# Side-chain changes in a nanobody designed against a Pseudomonas tail fiber assembly protein

Target, the Pseudomonas tail fiber assembly protein: MSYAVRNDKQGWRAVSGPDDIGPDEWYCLESPPAPTPLPPTTHELAVYAVQERDQLLASATNRMGPLQDAIDEGVATADEVTRLKLWKQYRIALNRIEHQDGFPATVLWPVVPE

Starting nanobody, numbered sequentially along the chain: QVQLVESGGGLVQPGGSLRLSCAASGFTFSELSMNWYRQVPGQGLEWVTSISIHGITFYADSVKGRFTVSRDNPKSTVSLQMNSLKPEDTGVYYCMALRQTGTLSWHWGQGTQVTVSS

Folding the sequences together gives this model.
Amino acid sequence: MSYAVRNDKQGWRAVSGPDDIGPDEWYCLESPPAPTPLPPTTHELAVYAVQERDQLLASATNRMGPLQDAIDEGVATADEVTRLKLWKQYRIALNRIEHQDGFPATVLWPVVPE
Amino acid sequence: QVQLVESGGGLVQPGGSLRLSCAASGFTFSELSMNWYRQVPGQGLEWVTSISIHGITFYADSVKGRFTVSRDNPKSTVSLQMNSLKPEDTGVYYCMALRQTGTLSWHWGQGTQVTVSS
């Protein structure tokens, strides 16, 4: 079994012979090397962070709904009003992670209200 | 220094289950996003699943509904429950830790072999 091993060291695939390899691969007859991963790209880090941010936003929205309902029905306690304000501040900070100086290599996540 | 040690690999029949574990040391585990990758024969290194510092899970389409990732921060471990295994799931599974809450860093384990065959 012969292999096309990626020049970026991120893996290999089986091939029939040396004519089947791509421009970013080298031909290996036996025992292809274990992958040596590359650093995550800036794009990959950004996609990961935005996906996590979107899930956190959805969770925050679910926590805010009952608090807003209590306010709308005129029965909110002072604690419920305060907690809703904290959740709003949390969502604002989440929506701004892309503007942090270190983004996307470093993300400073706001603290989840509770 | 982060050190990652995978375990739980082995030989299993199609339809069977395995539970992989990855033990981390050397960092504050709660700051790490934990990831599983695999090297499948005939394919390159493939992302499988991730679990964020907030416990949010993400799955590749090929494993959704069959694999479940979880983390135990007090024990500094991440686990991968693999159910309904297929021959296509055969490969070396690697744990990867990513830290983005300060200086960016990433660390890879040595891998554990999973073989799904009759």

All structures and outcomes described here were computed, and no affinity was measured.

## 1. L104H

All told, the L104H variant was predicted to bind much more weakly than the starting design. Leu104, in the binder's CDR3, had rested against the target's Leu45 and Ala105. With histidine, no reliable complex could be modelled, suggesting that a polar ring suited this nonpolar patch poorly.

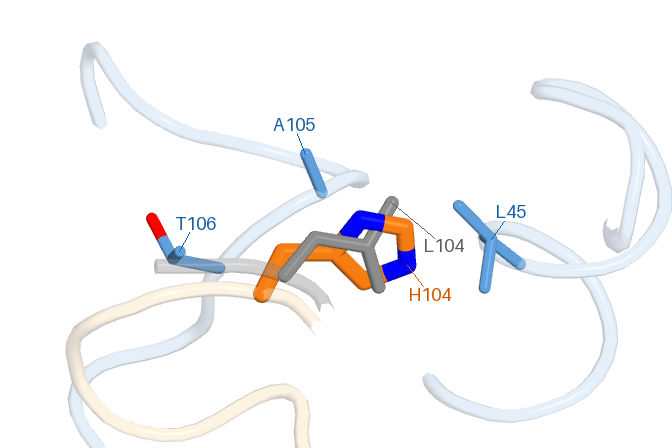
L104H beside target Leu45, Ala105 and Thr106, with the old side chain gray, the new one orange and target residues blue. The close-ups each come from a single predicted structure, whose polar contacts are dashed; the text counts only contacts that most of the models share.

## 2. H54R

Computed against the starting design, H54R was strongly negative for binding. His54 in CDR2 had hydrogen-bonded to the target's Glu52 and lain against Leu56 and Trp109. Arginine left the binder's placement uncertain. Although its charge complements glutamate, its long chain probably could not replace the compact ring.

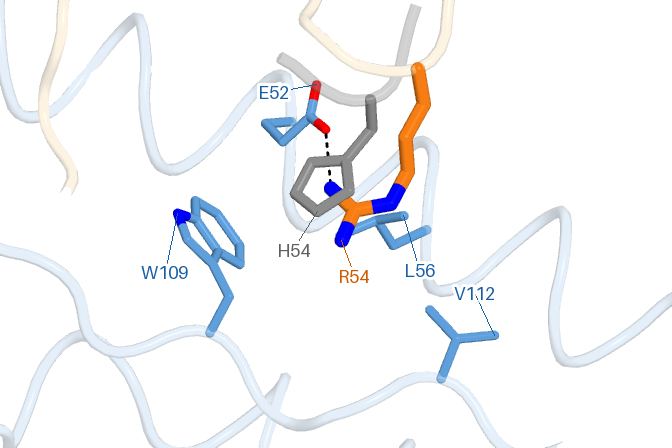
H54R with target Glu52, Leu56, Trp109 and Val112.

## 3. S33R+T103S

As for S33R+T103S, the binder ended up with better predicted binding, and both changes were carried forward. Ser33 in CDR1 and Thr103 in CDR3 had made no consistent contact. Arg33 now lay against the target's Tyr48, while Ser103 grazed target Thr106, which lost a hydrogen bond from the binder's Gly102 backbone. Arginine stacks well on aromatic rings, but neither change was tested alone.

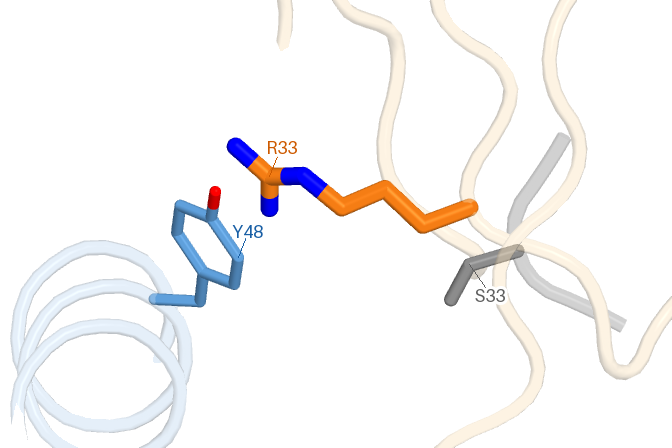
S33R with target Tyr48.

## 4. W106R

With W106R, the modelled binder gripped the target far worse than the best design so far. Trp106 in CDR3 had covered the target's Pro37, Pro39 and Pro40 and hydrogen-bonded to the Pro37 backbone. Arginine retained only Pro40 and formed a salt bridge with target Glu44, while the binder's Ile53 and Gln100 each lost a contact. The charge pair apparently could not replace an aromatic face on a proline-rich loop.

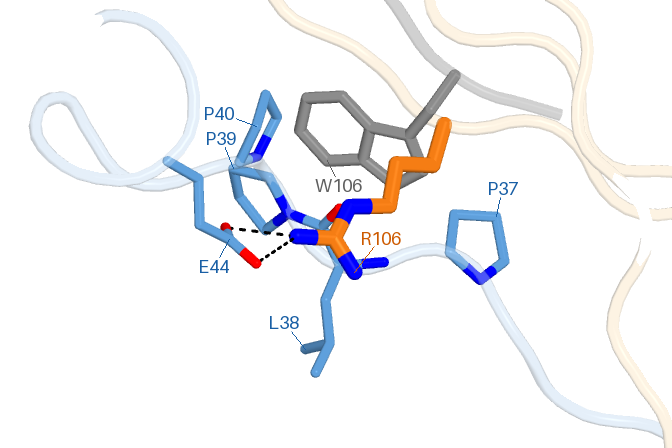
W106R with target Pro37, Leu38, Pro39, Pro40 and Glu44.

## 5. L32Y+R33T

The binder with L32Y+R33T was expected to bind about as avidly as the best design so far, and was not adopted. CDR1 position 32 made no lasting contact with either side chain, and Thr33 preserved the contact with target Tyr48. The binder's Asn35 and Tyr37 gained hydrogen bonds to that tyrosine, perhaps offsetting contacts lost by its Gln39, Ile53 and His54.

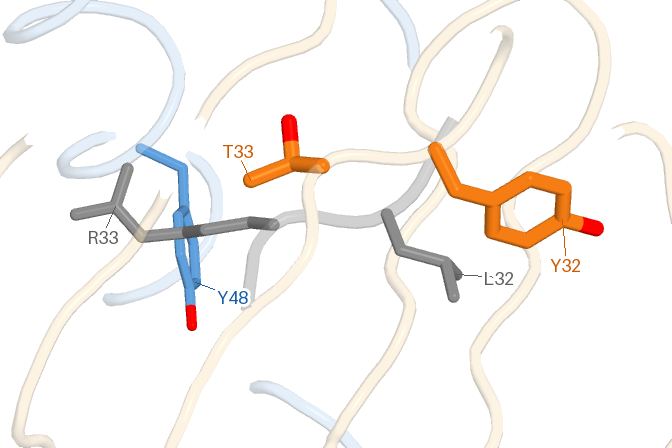
L32Y+R33T with target Tyr48.

## 6. S52K

Overall, the S52K variant was predicted to bind far more weakly. Ser52 in CDR2 had hydrogen-bonded to Glu52 on the target's helix, whereas lysine yielded no dependable bound structure. As with H54R, an opposite charge was not enough, possibly because there was too little room for a long side chain.

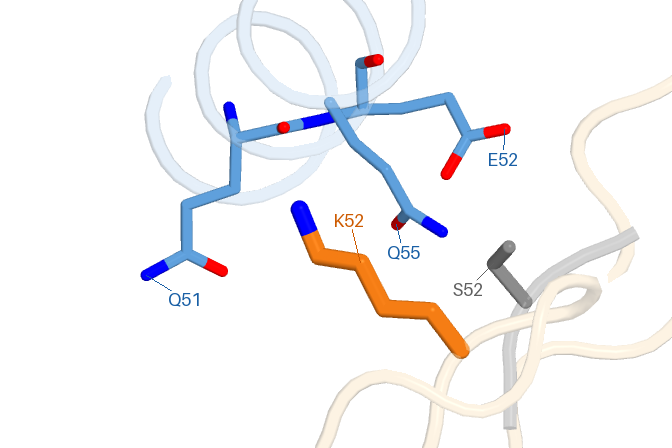
S52K with target Gln51, Glu52 and Gln55.

## 7. R33L

Relative to the best design so far, the computed effect of R33L on binding was negative. Leucine did not maintain the contact with target Tyr48 that both arginine and threonine had made. Reaching this ring therefore seemed more useful than hydrophobicity alone.

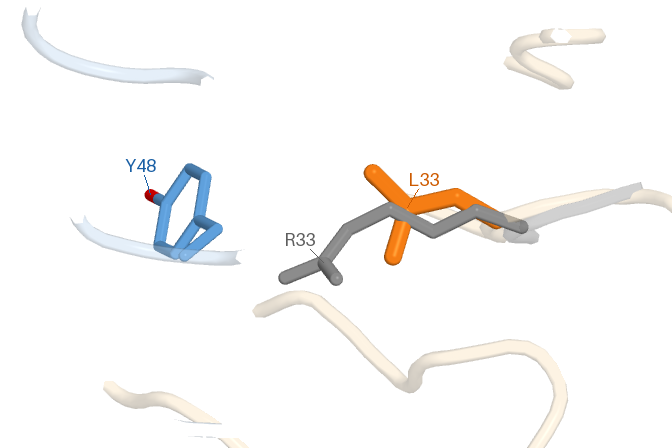
R33L with target Tyr48.

## 8. G102F

As for G102F, the binder was predicted to bind better, and the change joined S33R+T103S. Gly102 in CDR3 had only brushed the target's Thr106, whereas phenylalanine reached Leu108 in the same target loop. It probably buried nonpolar surface that glycine, lacking a side chain, had left exposed.

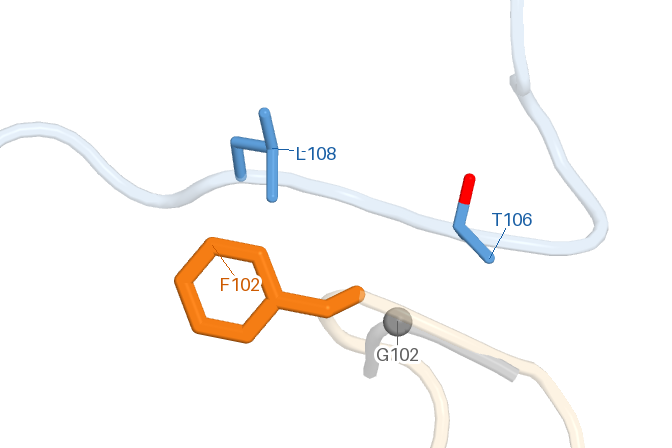
G102F with target Thr106 and Leu108.

## 9. I56V+T101D

With I56V+T101D, the predicted grip on the target was much worse. Ile56 in CDR2 had spanned the target's Glu52, Gln55 and Leu56, but the shorter valine reached only Gln55. In CDR3, Asp101 skimmed target residues 106 to 108 as threonine had, and Leu104 lost contact with target Ala105. The reduced packing, the added charge or both may have been responsible.

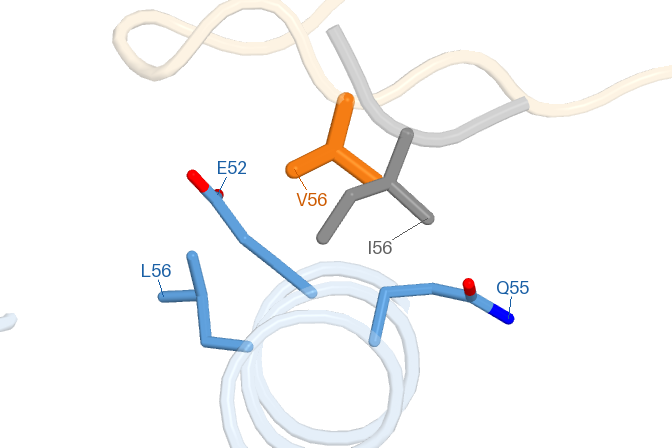
I56V with target Glu52, Gln55 and Leu56.

## 10. L98M

The L98M binder was expected to bind less avidly than the best design so far. Methionine at this CDR3 position touched the target's Leu45 and Tyr48, as leucine had. However, the binder's Gln100 lost its packing and hydrogen bond with Leu45, and the His54 backbone lost its bond to target Glu52. Leucine's branched shape may have supported the surrounding contacts better.

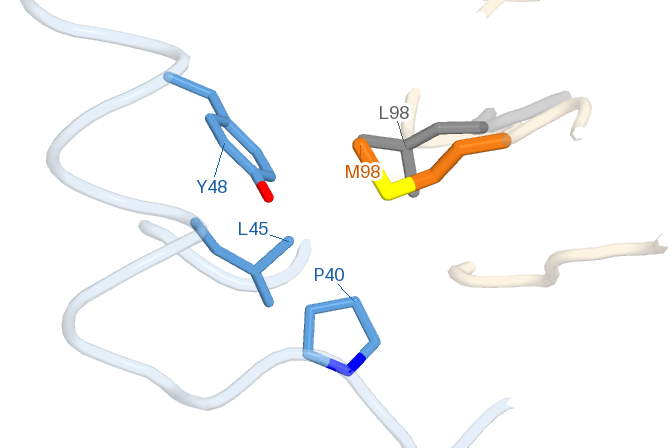
L98M with target Pro40, Leu45 and Tyr48.

## 11. S52V+F58I

Taken together, S52V+F58I gave a variant predicted to bind much more weakly. Val52 still touched the target's Glu52 but could not hydrogen-bond to it, and Ile58, also in CDR2, largely gave up phenylalanine's contact with target Gln51. The binder's Arg33 and Ile53 gained hydrogen bonds, while His54 lost contact with target Trp109. The cost could not be assigned to either change alone.

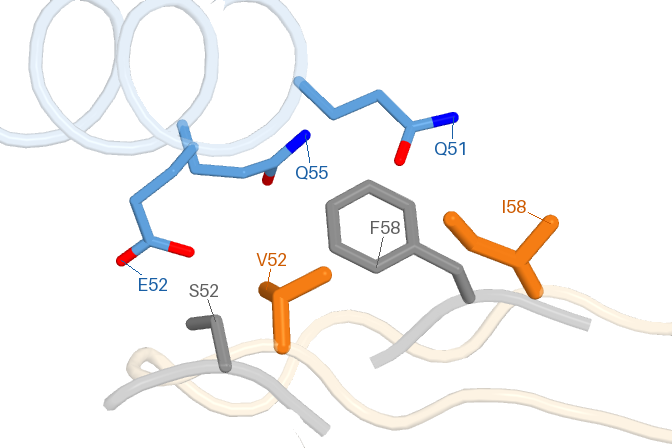
S52V+F58I with target Gln51, Glu52 and Gln55.

## 12. S52L

Computed against the best design so far, S52L was sharply negative for binding. Leucine pressed against the target's Gln51 and Glu52 but lacked serine's hydrogen bond. New bonds from the binder's Arg33 and the Ile53 backbone apparently did not compensate for placing a bulky nonpolar group beside a carboxylate.

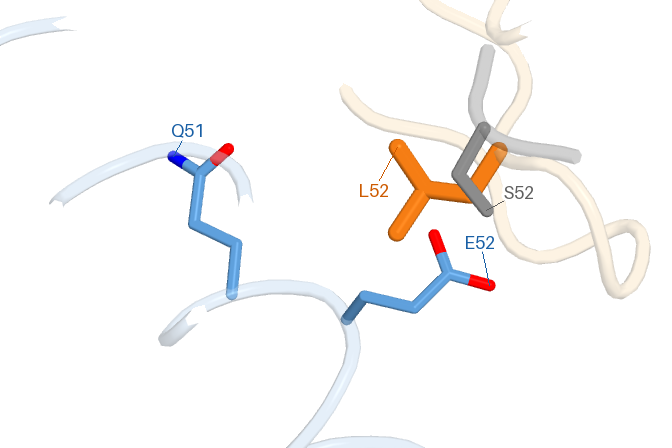
S52L with target Gln51 and Glu52.

## 13. S52Q

As for S52Q, the binder ended up far worse in predicted binding. Although polar, glutamine touched the target's Glu52 without hydrogen-bonding to it. The binder's Arg33 gained a salt bridge to that glutamate and the Ile53 backbone a hydrogen bond, while Leu104 lost target Ala105. Together, the replacements at position 52 suggested a need for both small size and a well-placed hydroxyl.

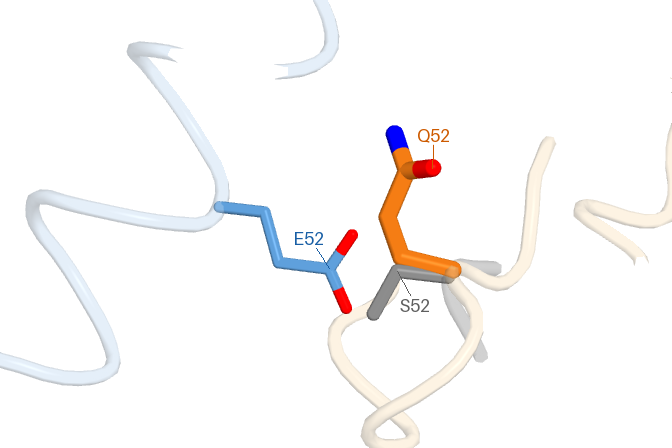
S52Q with target Glu52.

## 14. L104F

With L104F, the modelled binder gripped the target about the same, so leucine was retained. Phenylalanine kept the contacts with the target's Leu45 and Ala105 and added Pro40, which the binder's Met96 also reached. Since this ring was tolerated, histidine's problem had probably been polarity rather than size.

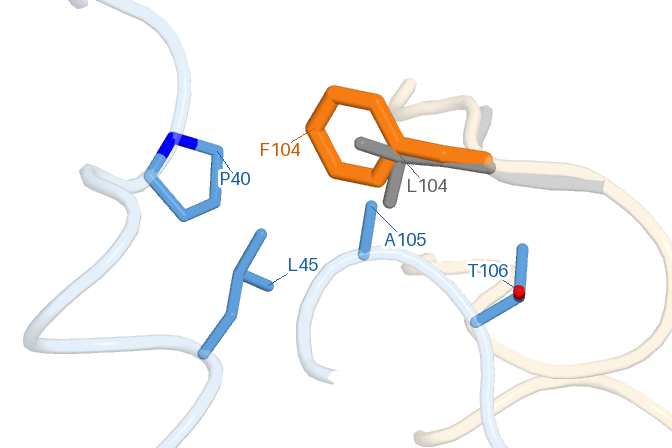
L104F with target Pro40, Leu45, Ala105 and Thr106.

## 15. F102L

The F102L binder was expected to bind about as avidly as the best design so far, which kept Phe102. Leucine met the target's Leu108 just as phenylalanine had. This site thus appeared to favor a sizeable hydrophobic group, whether aromatic or not.

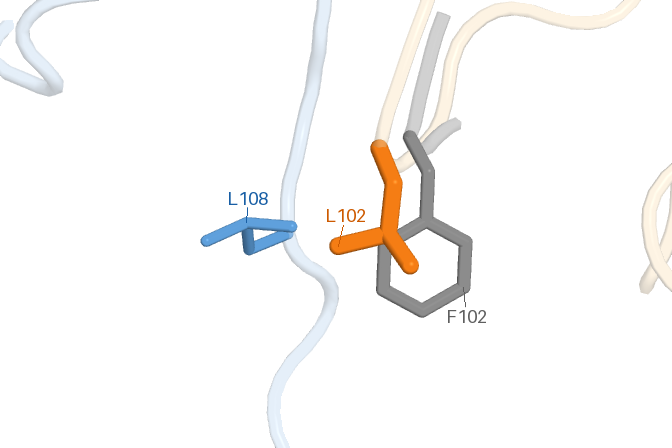
F102L with target Leu108.

## 16. L98G

On the whole, the L98G variant was predicted to bind far more weakly. Glycine removed the side chain that had bridged the target's Leu45 and Tyr48, and no credible complex was obtained. It probably left a cavity and may have loosened CDR3, a greater disturbance than methionine had caused.

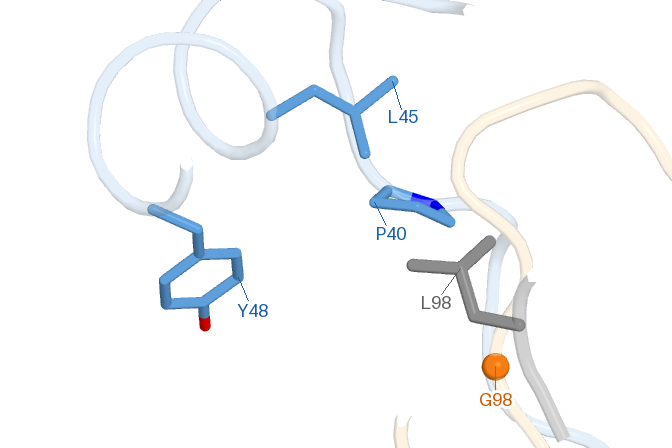
L98G with target Pro40, Leu45 and Tyr48.

## 17. R33N+S103A

Compared with the best design so far, R33N+S103A was computed to be negative for binding. Asn33 left the target's Tyr48 and only grazed Glu52, which lost its bond from the binder's His54 backbone. Ala103 remained as marginal to target Thr106 as serine had been. Losing the tyrosine contact echoed R33L, although a contribution from S103A could not be excluded.

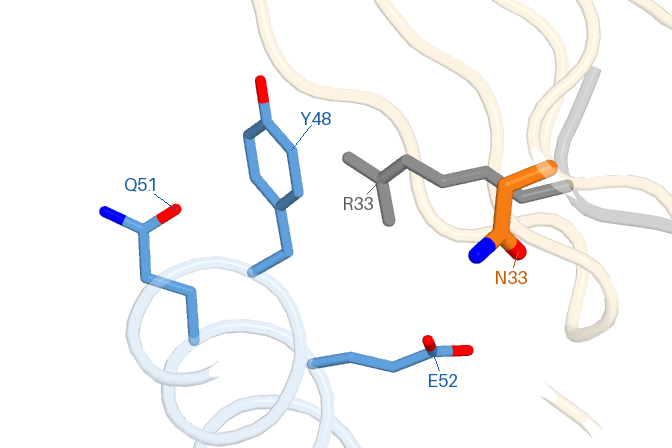
R33N with target Tyr48, Gln51 and Glu52.

## 18. F58Y

As for F58Y, the binder ended up binding better in the prediction, and the change was kept. Tyrosine preserved phenylalanine's contact with the target's Gln51, added Gln55 and hydrogen-bonded to Glu52, although the binder's His54 backbone lost its bond to that glutamate. The added hydroxyl probably suited this polar face of the helix while leaving the ring's packing intact.

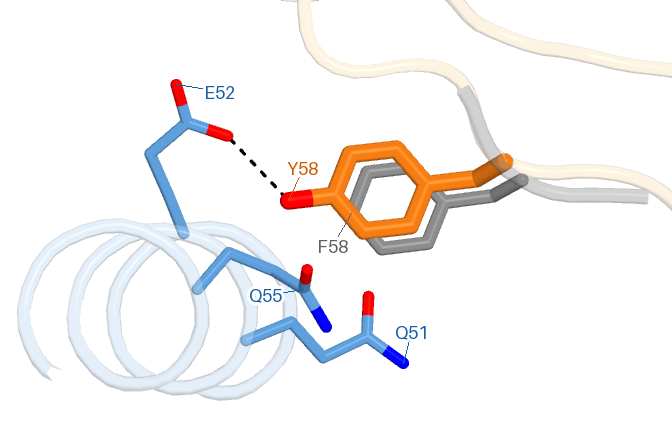
F58Y with target Gln51, Glu52 and Gln55.

## The best design and what the target favored

The best design combined S33R+T103S+G102F+F58Y. Its interface was modelled with confidence, and it was predicted to bind far better than the starting nanobody.

Final sequence: QVQLVESGGGLVQPGGSLRLSCAASGFTFSELRMNWYRQVPGQGLEWVTSISIHGITYYADSVKGRFTVSRDNPKSTVSLQMNSLKPEDTGVYYCMALRQTFSLSWHWGQGTQVTVSS

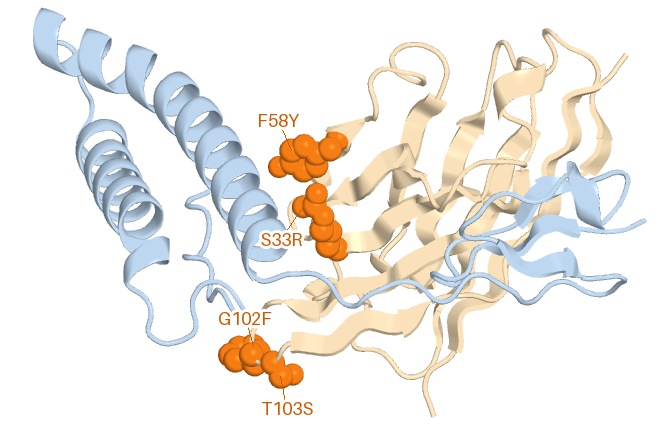
The final complex, with the target pale blue, the binder pale orange and side chains that differ from the start as orange spheres.

Along the target's helix, the predictions favored hydrogen bonds to Glu52 from the binder's small Ser52 and the rings of His54 and Tyr58, with Ile56 alongside against target Gln55 and Leu56. Binder position 33 did best when it touched target Tyr48, as arginine did and as threonine did alongside L32Y.

In CDR3, the predictions favored nonpolar packing: leucine at 98 against target Leu45 and Tyr48, phenylalanine or leucine at 102 against target Leu108, either of these at 104 against target Leu45 and Ala105, and tryptophan at 106 on the target's prolines. The binder's Gln100, which was never varied, supplied hydrogen bonds to the target backbone.

The predictions argued against enlarging Ser52, putting histidine at 104, replacing Leu98 with glycine or methionine, and giving up the rings at 54 or 106 for arginine. Positive charge placed near the target's glutamates did not make up for a poorer fit.